# Designing a minibinder for a PadR-family protein

The target is Transcription regulator PadR N-terminal domain-containing protein.

Target sequence, possibly a single domain: MNIQFKKGVLNLCVLVLLDQKDRYGYELVQKISDQILISEGSVYPLLRRLTKEGYFTTYLQESTEGPSRKYYKLTDLGRTYLQEQLNEWKSFTNGVNTLIEESVKDDGTTISK

Starting binder: GLSREEALKEAFDLAARQAQSPDDIIDLAVDYAEEADADFESDEEAEEFFARQFDEYLREVLQ

Computed backbone of the complex, before any changes:
């Protein structure tokens, strides 16, 4: 998978998961890795960048089973960014799916190559 | 001395040993790199570097 495509998908994945609830960094790594093959190491620099850009805030929460965990929380600006990313994703995937459907219907066969 | 790339890697390795959690490693590594007069040429270079270092870190330290 192309590295630029992976970065765009990873942005959306993190935003979607934080829209559900506040999460800590490794939780995000695990949840994304359960669904798609990614560079797990890319999650932490992404979290740092999006936090610096104002899309997340962080807080520490005590853990009963270990050291405190740093939780990420989506900001109002982050929710706006999420909506933009969702719209772009939907437009992109609809376009790709339309082209795929046109190719299948025109040939009446599976796409070769 | 060390090359820029070697100084950046040493900064990450030191940060990984000092940080309380993986979430703190990058900020510490940036501080250590600045102390060694080593800088990234772009934000893109920095993110690619840290992603690579974190891939190794997560495979070896966190399960």
């Amino acid at each position: 998978m192309n590295i630029q495509f992976k970065k765009g998908v990873l942005n959306l994945c993190v935003l979607v998961l934080l829209d559900q609830k506040d999460r800590y960094g490794y939780e995000l790594v695990q949840k994304i890795s359960d669904q798609i093959l990614i560079s797990e190491g890319s999650v932490y620099p992404l979290l740092r960048r999006l936090t610096k850009e104002g899309y997340f805030t962080t807080y520490l929460q005590e853990s009963t089973e270990g050291p405190s965990r740093k939780y990420y929380k989506l900001t109002d600006l982050g929710r706006t960014y999420l909506q933009e990313q969702l719209n772009e994703w939907k437009s992109f995937t609809n376009g790709v799916n339309t082209l795929i459907e046109e190719s299948v219907k025109d040939d009446g066969t599976t796409i070769s190559k | 001395g060390l090359s820029r790339e070697e100084a950046l890697k040493e900064a990450f390795d030191l940060a990984a040993r000092q940080a309380q959690s993986p979430d703190d490693i990058i900020d510490l590594a940036v501080d250590y790199a600045e102390e060694a007069d080593a800088d990234f040429e772009s934000d893109e270079e920095a993110e690619e570097f840290f992603a690579r270092q974190f891939d190794e870190y997560l495979r070896e330290v966190l399960q």

All structures and binding effects here are model predictions, and experiments might show something different.

## Helix 3 and the binder's tail

What does F54L/Q63R do, changing helix 3 and the binder's last residue?

Result: The variant scores above the starting binder and becomes the working design. Leu54 rests against the target's Gly41 and Tyr44, as Phe54 did, and the binder's Asp55 gains contact with the target's Ser39. Neither Gln63 nor Arg63 touches the target consistently. The smaller leucine may let the helix settle more closely, but the two replacements are not tested separately.

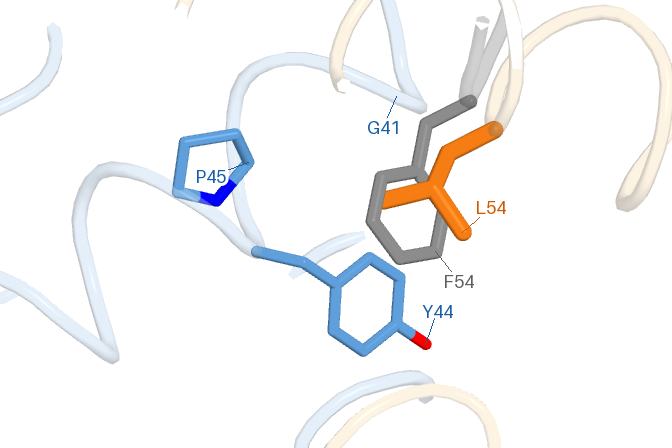
F54L beside the target's Gly41, Tyr44 and Pro45, with the old side chain gray, the new one orange and target residues blue. Dashes in these pictures mark polar contacts in a single prediction; a bond that most other predictions lack is treated as absent in the text.

How does L62D, in the binder's tail, compare?

Result: It scores about level with the working design and is not kept. Leu62 only grazes the target's Tyr26, while Asp62 sits near the similarly charged Glu40 of the target. A flexible tail may have little packing to lose and room to ease the repulsion.

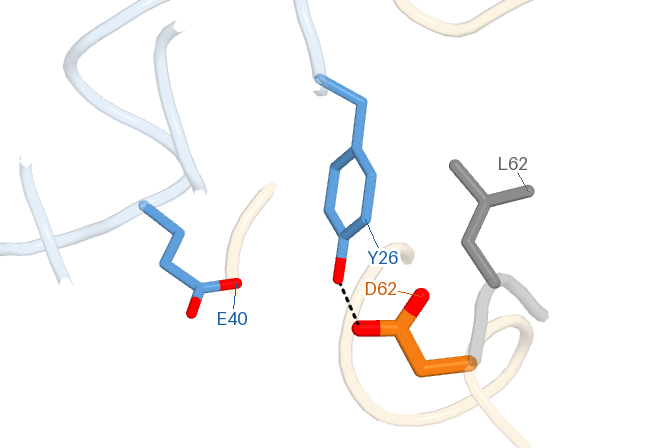
L62D near the target's Tyr26 and Glu40.

What happens with L58E, late in helix 3?

Result: It is predicted to weaken binding greatly and is dropped. Leu58 lies against the target's Tyr26, Glu40 and Tyr44, whereas the variant cannot be placed reliably. A carboxylate is probably a poor match for two aromatic rings and another acid.

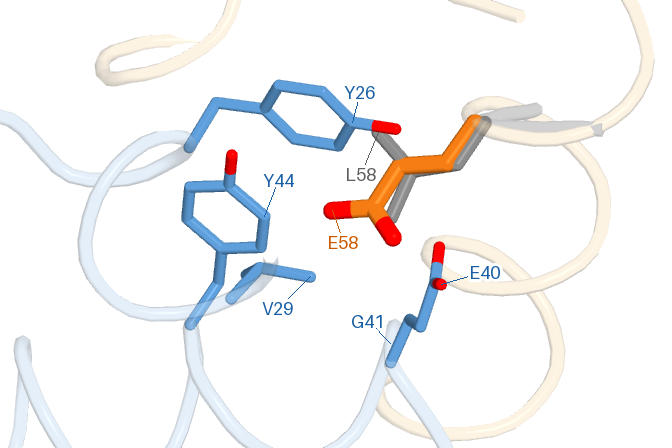
L58E overlaid on the earlier pose, with the target's Tyr26, Glu40 and Tyr44.

## Helix 2 and neighboring positions

What is the effect of Q20D/P22W, where a loop enters helix 2?

Result: The calculation strongly disfavors the pair, so the working design stands. Gln20 has no lasting target contact, and Pro22 leans on the target's Tyr44. The variant's binding mode is uncertain, and this comparison alone cannot assign the loss to either replacement.

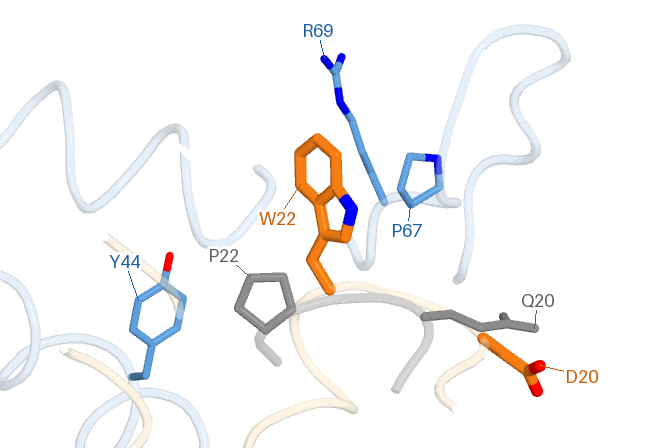
Q20D/P22W near the target's Tyr44, Pro67 and Arg69.

How does I26L, an exchange of isomers in helix 2, fare?

Result: It scores far below the working design and is set aside. Both side chains meet the target's Tyr44, Pro45 and Arg48. Elsewhere, the binder's Asp27 and Val30 gain contacts with the target's Lys70 and Arg48, respectively, while its Asp55 and Leu58 lose packing against Ser39 and Tyr44. Leucine's different branching may disturb how helix 3 sits, though the contacts hardly explain so large a loss.

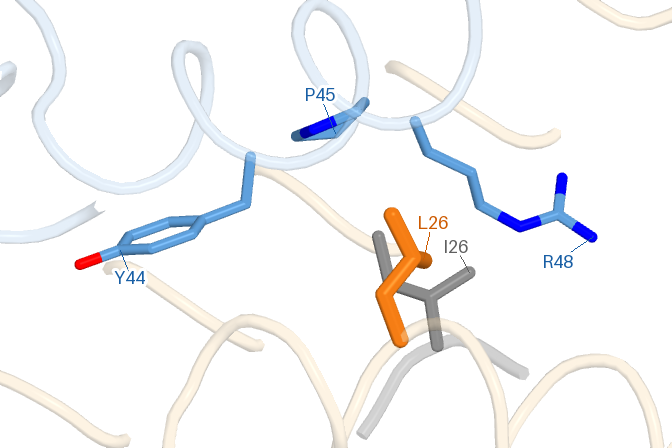
I26L beside the target's Tyr44, Pro45 and Arg48.

What follows from E47Y/L58K, both in helix 3?

Result: The pair is expected to reduce affinity sharply and is discarded, with no dependable pose emerging. Glu47 touches the target's Pro45 and forms a salt bridge with its Arg49, which neutral tyrosine cannot do. Lys58 brings a charge to the site between the target's tyrosines. Either change could be costly.

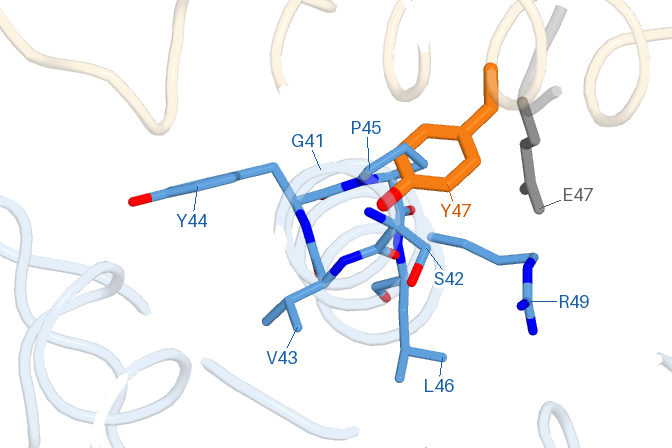
E47Y overlaid on the earlier pose, with the target's Pro45 and Arg49.

What about D23Q/E48A, with one replacement in each of these helices?

Result: This variant scores well below the working design and is not adopted. Its position on the target is unresolved. Asp23 nestles among the target's Tyr44, Lys70 and Tyr72 and hydrogen-bonds to Tyr72, while Glu48 has no persistent partner. Lengthening and neutralizing residue 23 is the likelier cause, although it is not isolated.

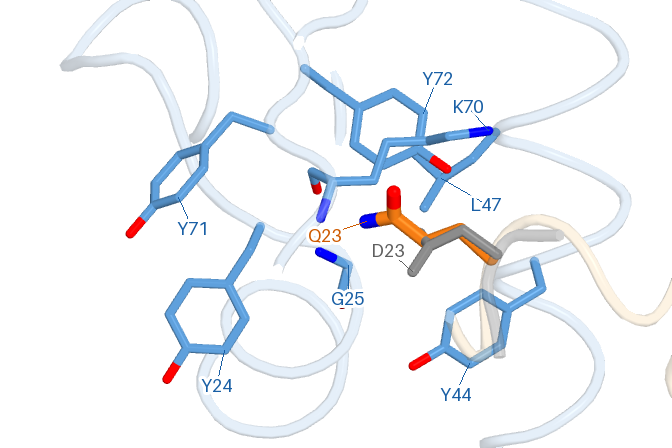
D23Q overlaid on the earlier pose, with the target's Tyr44, Lys70 and Tyr72.

How does P22W/E47D perform?

Result: It is predicted to strengthen binding, and both replacements enter the working design. Trp22 reaches the target's Tyr26 and Pro67, where Pro22 met Tyr44. The shorter Asp47 still touches the target's Pro45 but pairs with Arg48 in place of Arg49. The binder's Gln20 gains a backbone hydrogen bond to the target's Ser68, and its Ala51 reaches Gly41, while its Ile26 and Leu58 lose some packing.

The broad indole and the retained negative charge may both help. Since tryptophan is accommodated here, suspicion for the Q20D/P22W result shifts toward Asp20.

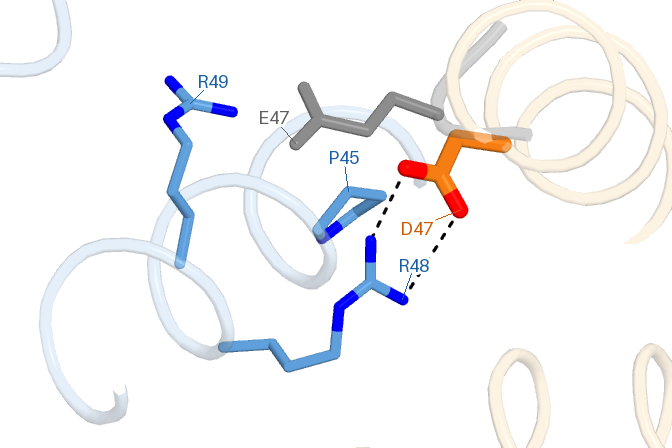
E47D beside the target's Pro45, Arg48 and Arg49.

What does D23W do in helix 2?

Result: It is strongly disfavored by the calculation and goes no further. No trustworthy complex is obtained. Tryptophan probably crowds the space that Asp23 occupies among the target's Tyr44, Lys70 and Tyr72, and it cannot accept the hydrogen bond from Tyr72.

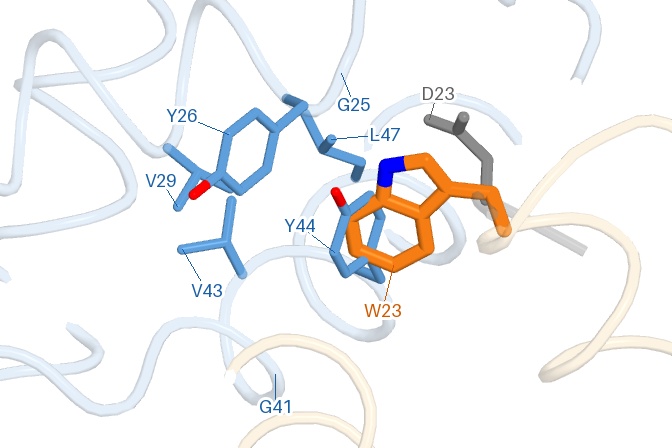
D23W overlaid on the earlier pose, with the target's Gly25, Tyr26 and Tyr44.

## Around the target's Tyr26 and Pro67

What is the outcome of E48A/L58N in helix 3?

Result: The variant is expected to reduce affinity substantially and is not retained. In the working design, Glu48 brushes the target's Lys7, and Leu58 now only skims its Tyr26, Glu40 and Tyr44. Neither new residue holds a contact, and the binder shifts. Its Trp22 leaves the target's Tyr26, and its Asp47 loses the bridge to Arg48. A small polar residue at 58 may anchor the helix poorly, though Ala48 could contribute.

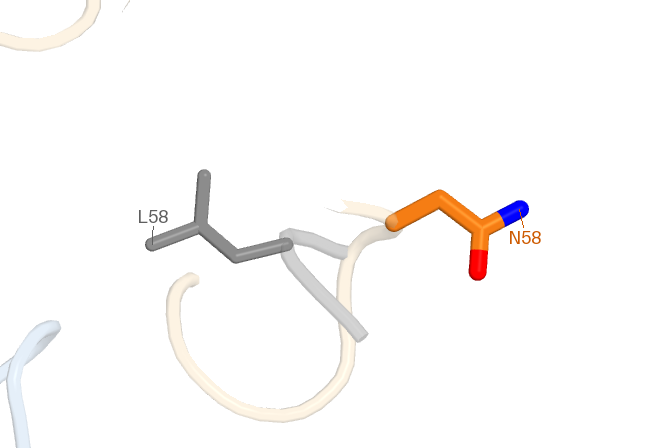
L58N, with the earlier binder overlaid on the new pose.

And L58F on its own?

Result: It is expected to enhance affinity and is carried forward. Phe58 makes full contact with the target's Tyr26, Glu40 and Tyr44, which leucine was only skimming. The binder's Trp22 and Ile26 also gain packing against the target's Tyr44, and Ile26 regains Arg48. The binder's Asp47 gives up its bridge to Arg48, and its Ala51 leaves Gly41. The larger nonpolar ring seems to fill the space beside the tyrosines, consistent with the losses whenever this position turns polar.

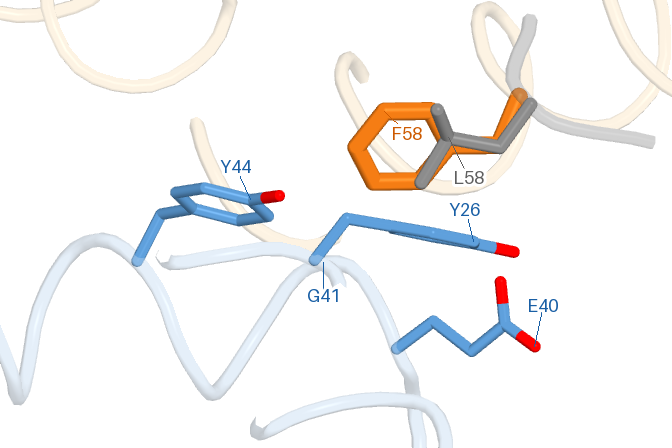
L58F among the target's Tyr26, Glu40, Gly41 and Tyr44.

How does Q20E/D24Q, spanning the start of helix 2, compare?

Result: It is predicted to weaken binding markedly, leaving the working design unchanged. Glu20 lacks Gln20's backbone hydrogen bond to the target's Ser68, and neutral Gln24 loses Asp24's salt bridge to the target's Lys70. The binder's Asp27 picks up that lysine but loses packing against Arg48, and its Trp22 parts from Pro67. Removing the acid may loosen this whole edge.

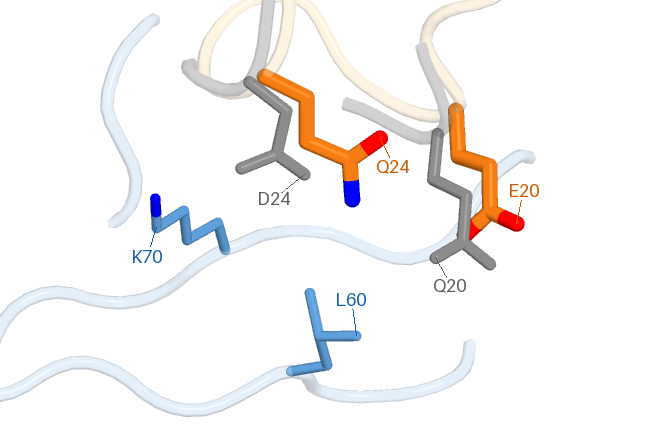
Q20E/D24Q near the target's Leu60 and Lys70.

What happens with Q20E/W22F?

Result: It scores below the working design and is passed over. Here Glu20 keeps the backbone bond to the target's Ser68 and adds contact with Leu60, so glutamate need not break that bond. Phe22 retains the target's Tyr44 and Pro67 but misses Tyr26, which tryptophan reaches. The smaller ring plausibly explains the loss, although Glu20 may share responsibility.

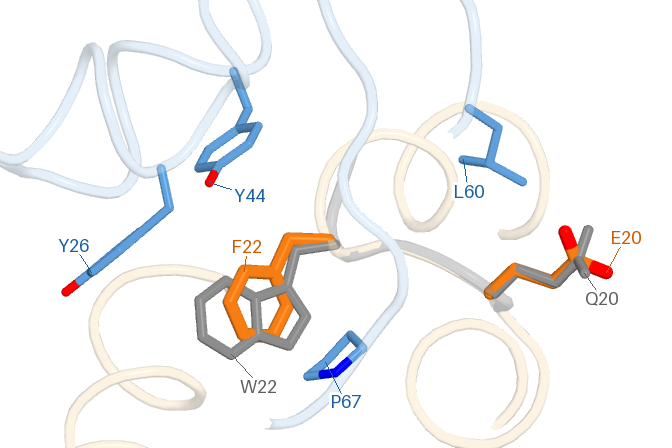
Q20E/W22F with the target's Tyr26, Tyr44, Leu60 and Pro67.

## Along the target's Gly41 to Arg49

What does D47W do, early in helix 3?

Result: The calculation heavily disfavors it, and Asp47 stays. The aspartate touches the target's Pro45 and now pairs with its Arg49, while the variant finds no convincing placement. As with tyrosine here, a bulky neutral ring probably sacrifices charge pairing and may crowd the proline.

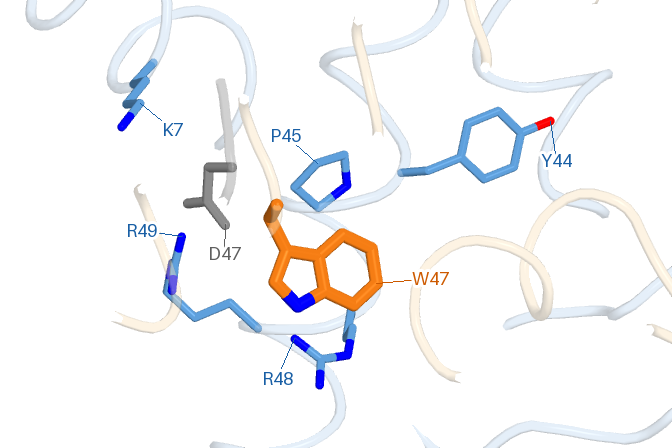
D47W overlaid on the earlier pose, with the target's Pro45, Arg48 and Arg49.

How does F50M/A51N, in the middle of helix 3, fare?

Result: It scores far below the working design and is left behind, its docking uncertain. Phe50 lightly touches the target's Pro45, and Ala51 sits against its Ser42. Asparagine may be too large for that close approach, or methionine may support the binder's fold less well.

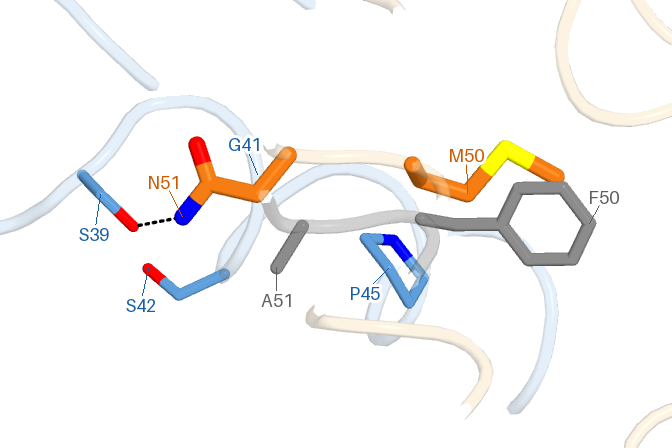
F50M/A51N near the target's Ser39, Gly41, Ser42 and Pro45.

What is the effect of L54R, one turn farther along?

Result: It is predicted to weaken binding severely and is not taken up. Leu54 covers the target's Gly41 and Tyr44, but the arginine variant has no reliable bound arrangement. This patch accepts phenylalanine or leucine and probably cannot accommodate a long, charged side chain.

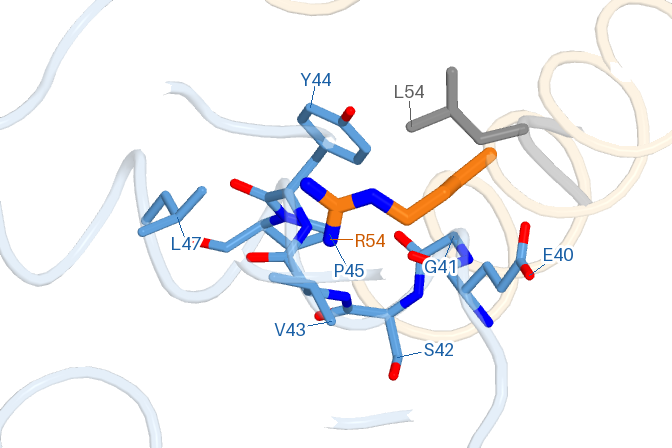
L54R overlaid on the earlier pose, with the target's Glu40, Gly41 and Tyr44.

## What this target wants from a binder

The best design carries P22W/E47D/F54L/L58F/Q63R. It scores far above the starting binder, and its interface is predicted with confidence.

Final sequence: GLSREEALKEAFDLAARQAQSWDDIIDLAVDYAEEADADFESDEEADEFFARQLDEYFREVLR

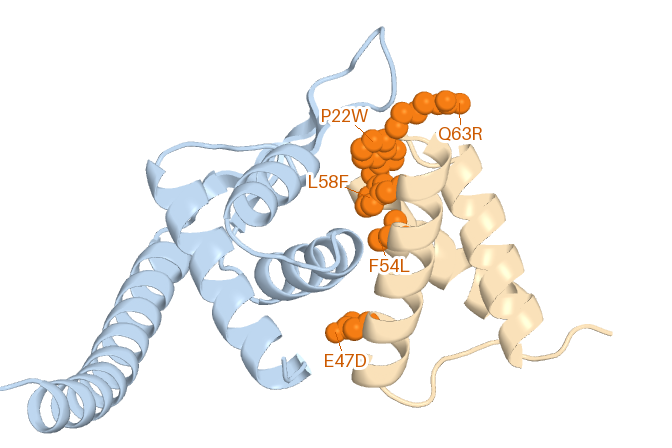
The final complex, with the target pale blue, the binder pale orange and side chains that differ from the start as orange spheres.

The predictions favor a nonpolar cluster around the target's Tyr26 and Tyr44. The binder supplies it with a broad aromatic at 22, isoleucine at 26, leucine at 54 and phenylalanine at 58, with a small alanine at 51 close to the target's Ser42.

Around that cluster, they favor acids. The binder's Asp24, Asp27 and Asp47 pair with the target's Lys70, Arg48 and Arg49, respectively, and its Asp23 hydrogen-bonds to Tyr72. The binder's Asp55 bonds to the target's Ser39 and the backbone of Glu40 and Gly41, although no variant tests it. The binder's Gln20 adds a backbone link to the target's Ser68, while tail position 62 appears tolerant.

The clearest things to avoid, by these calculations, are charged side chains at binder positions 54 and 58, bulky rings at 23 and 47, and even the modest change from isoleucine to leucine at 26.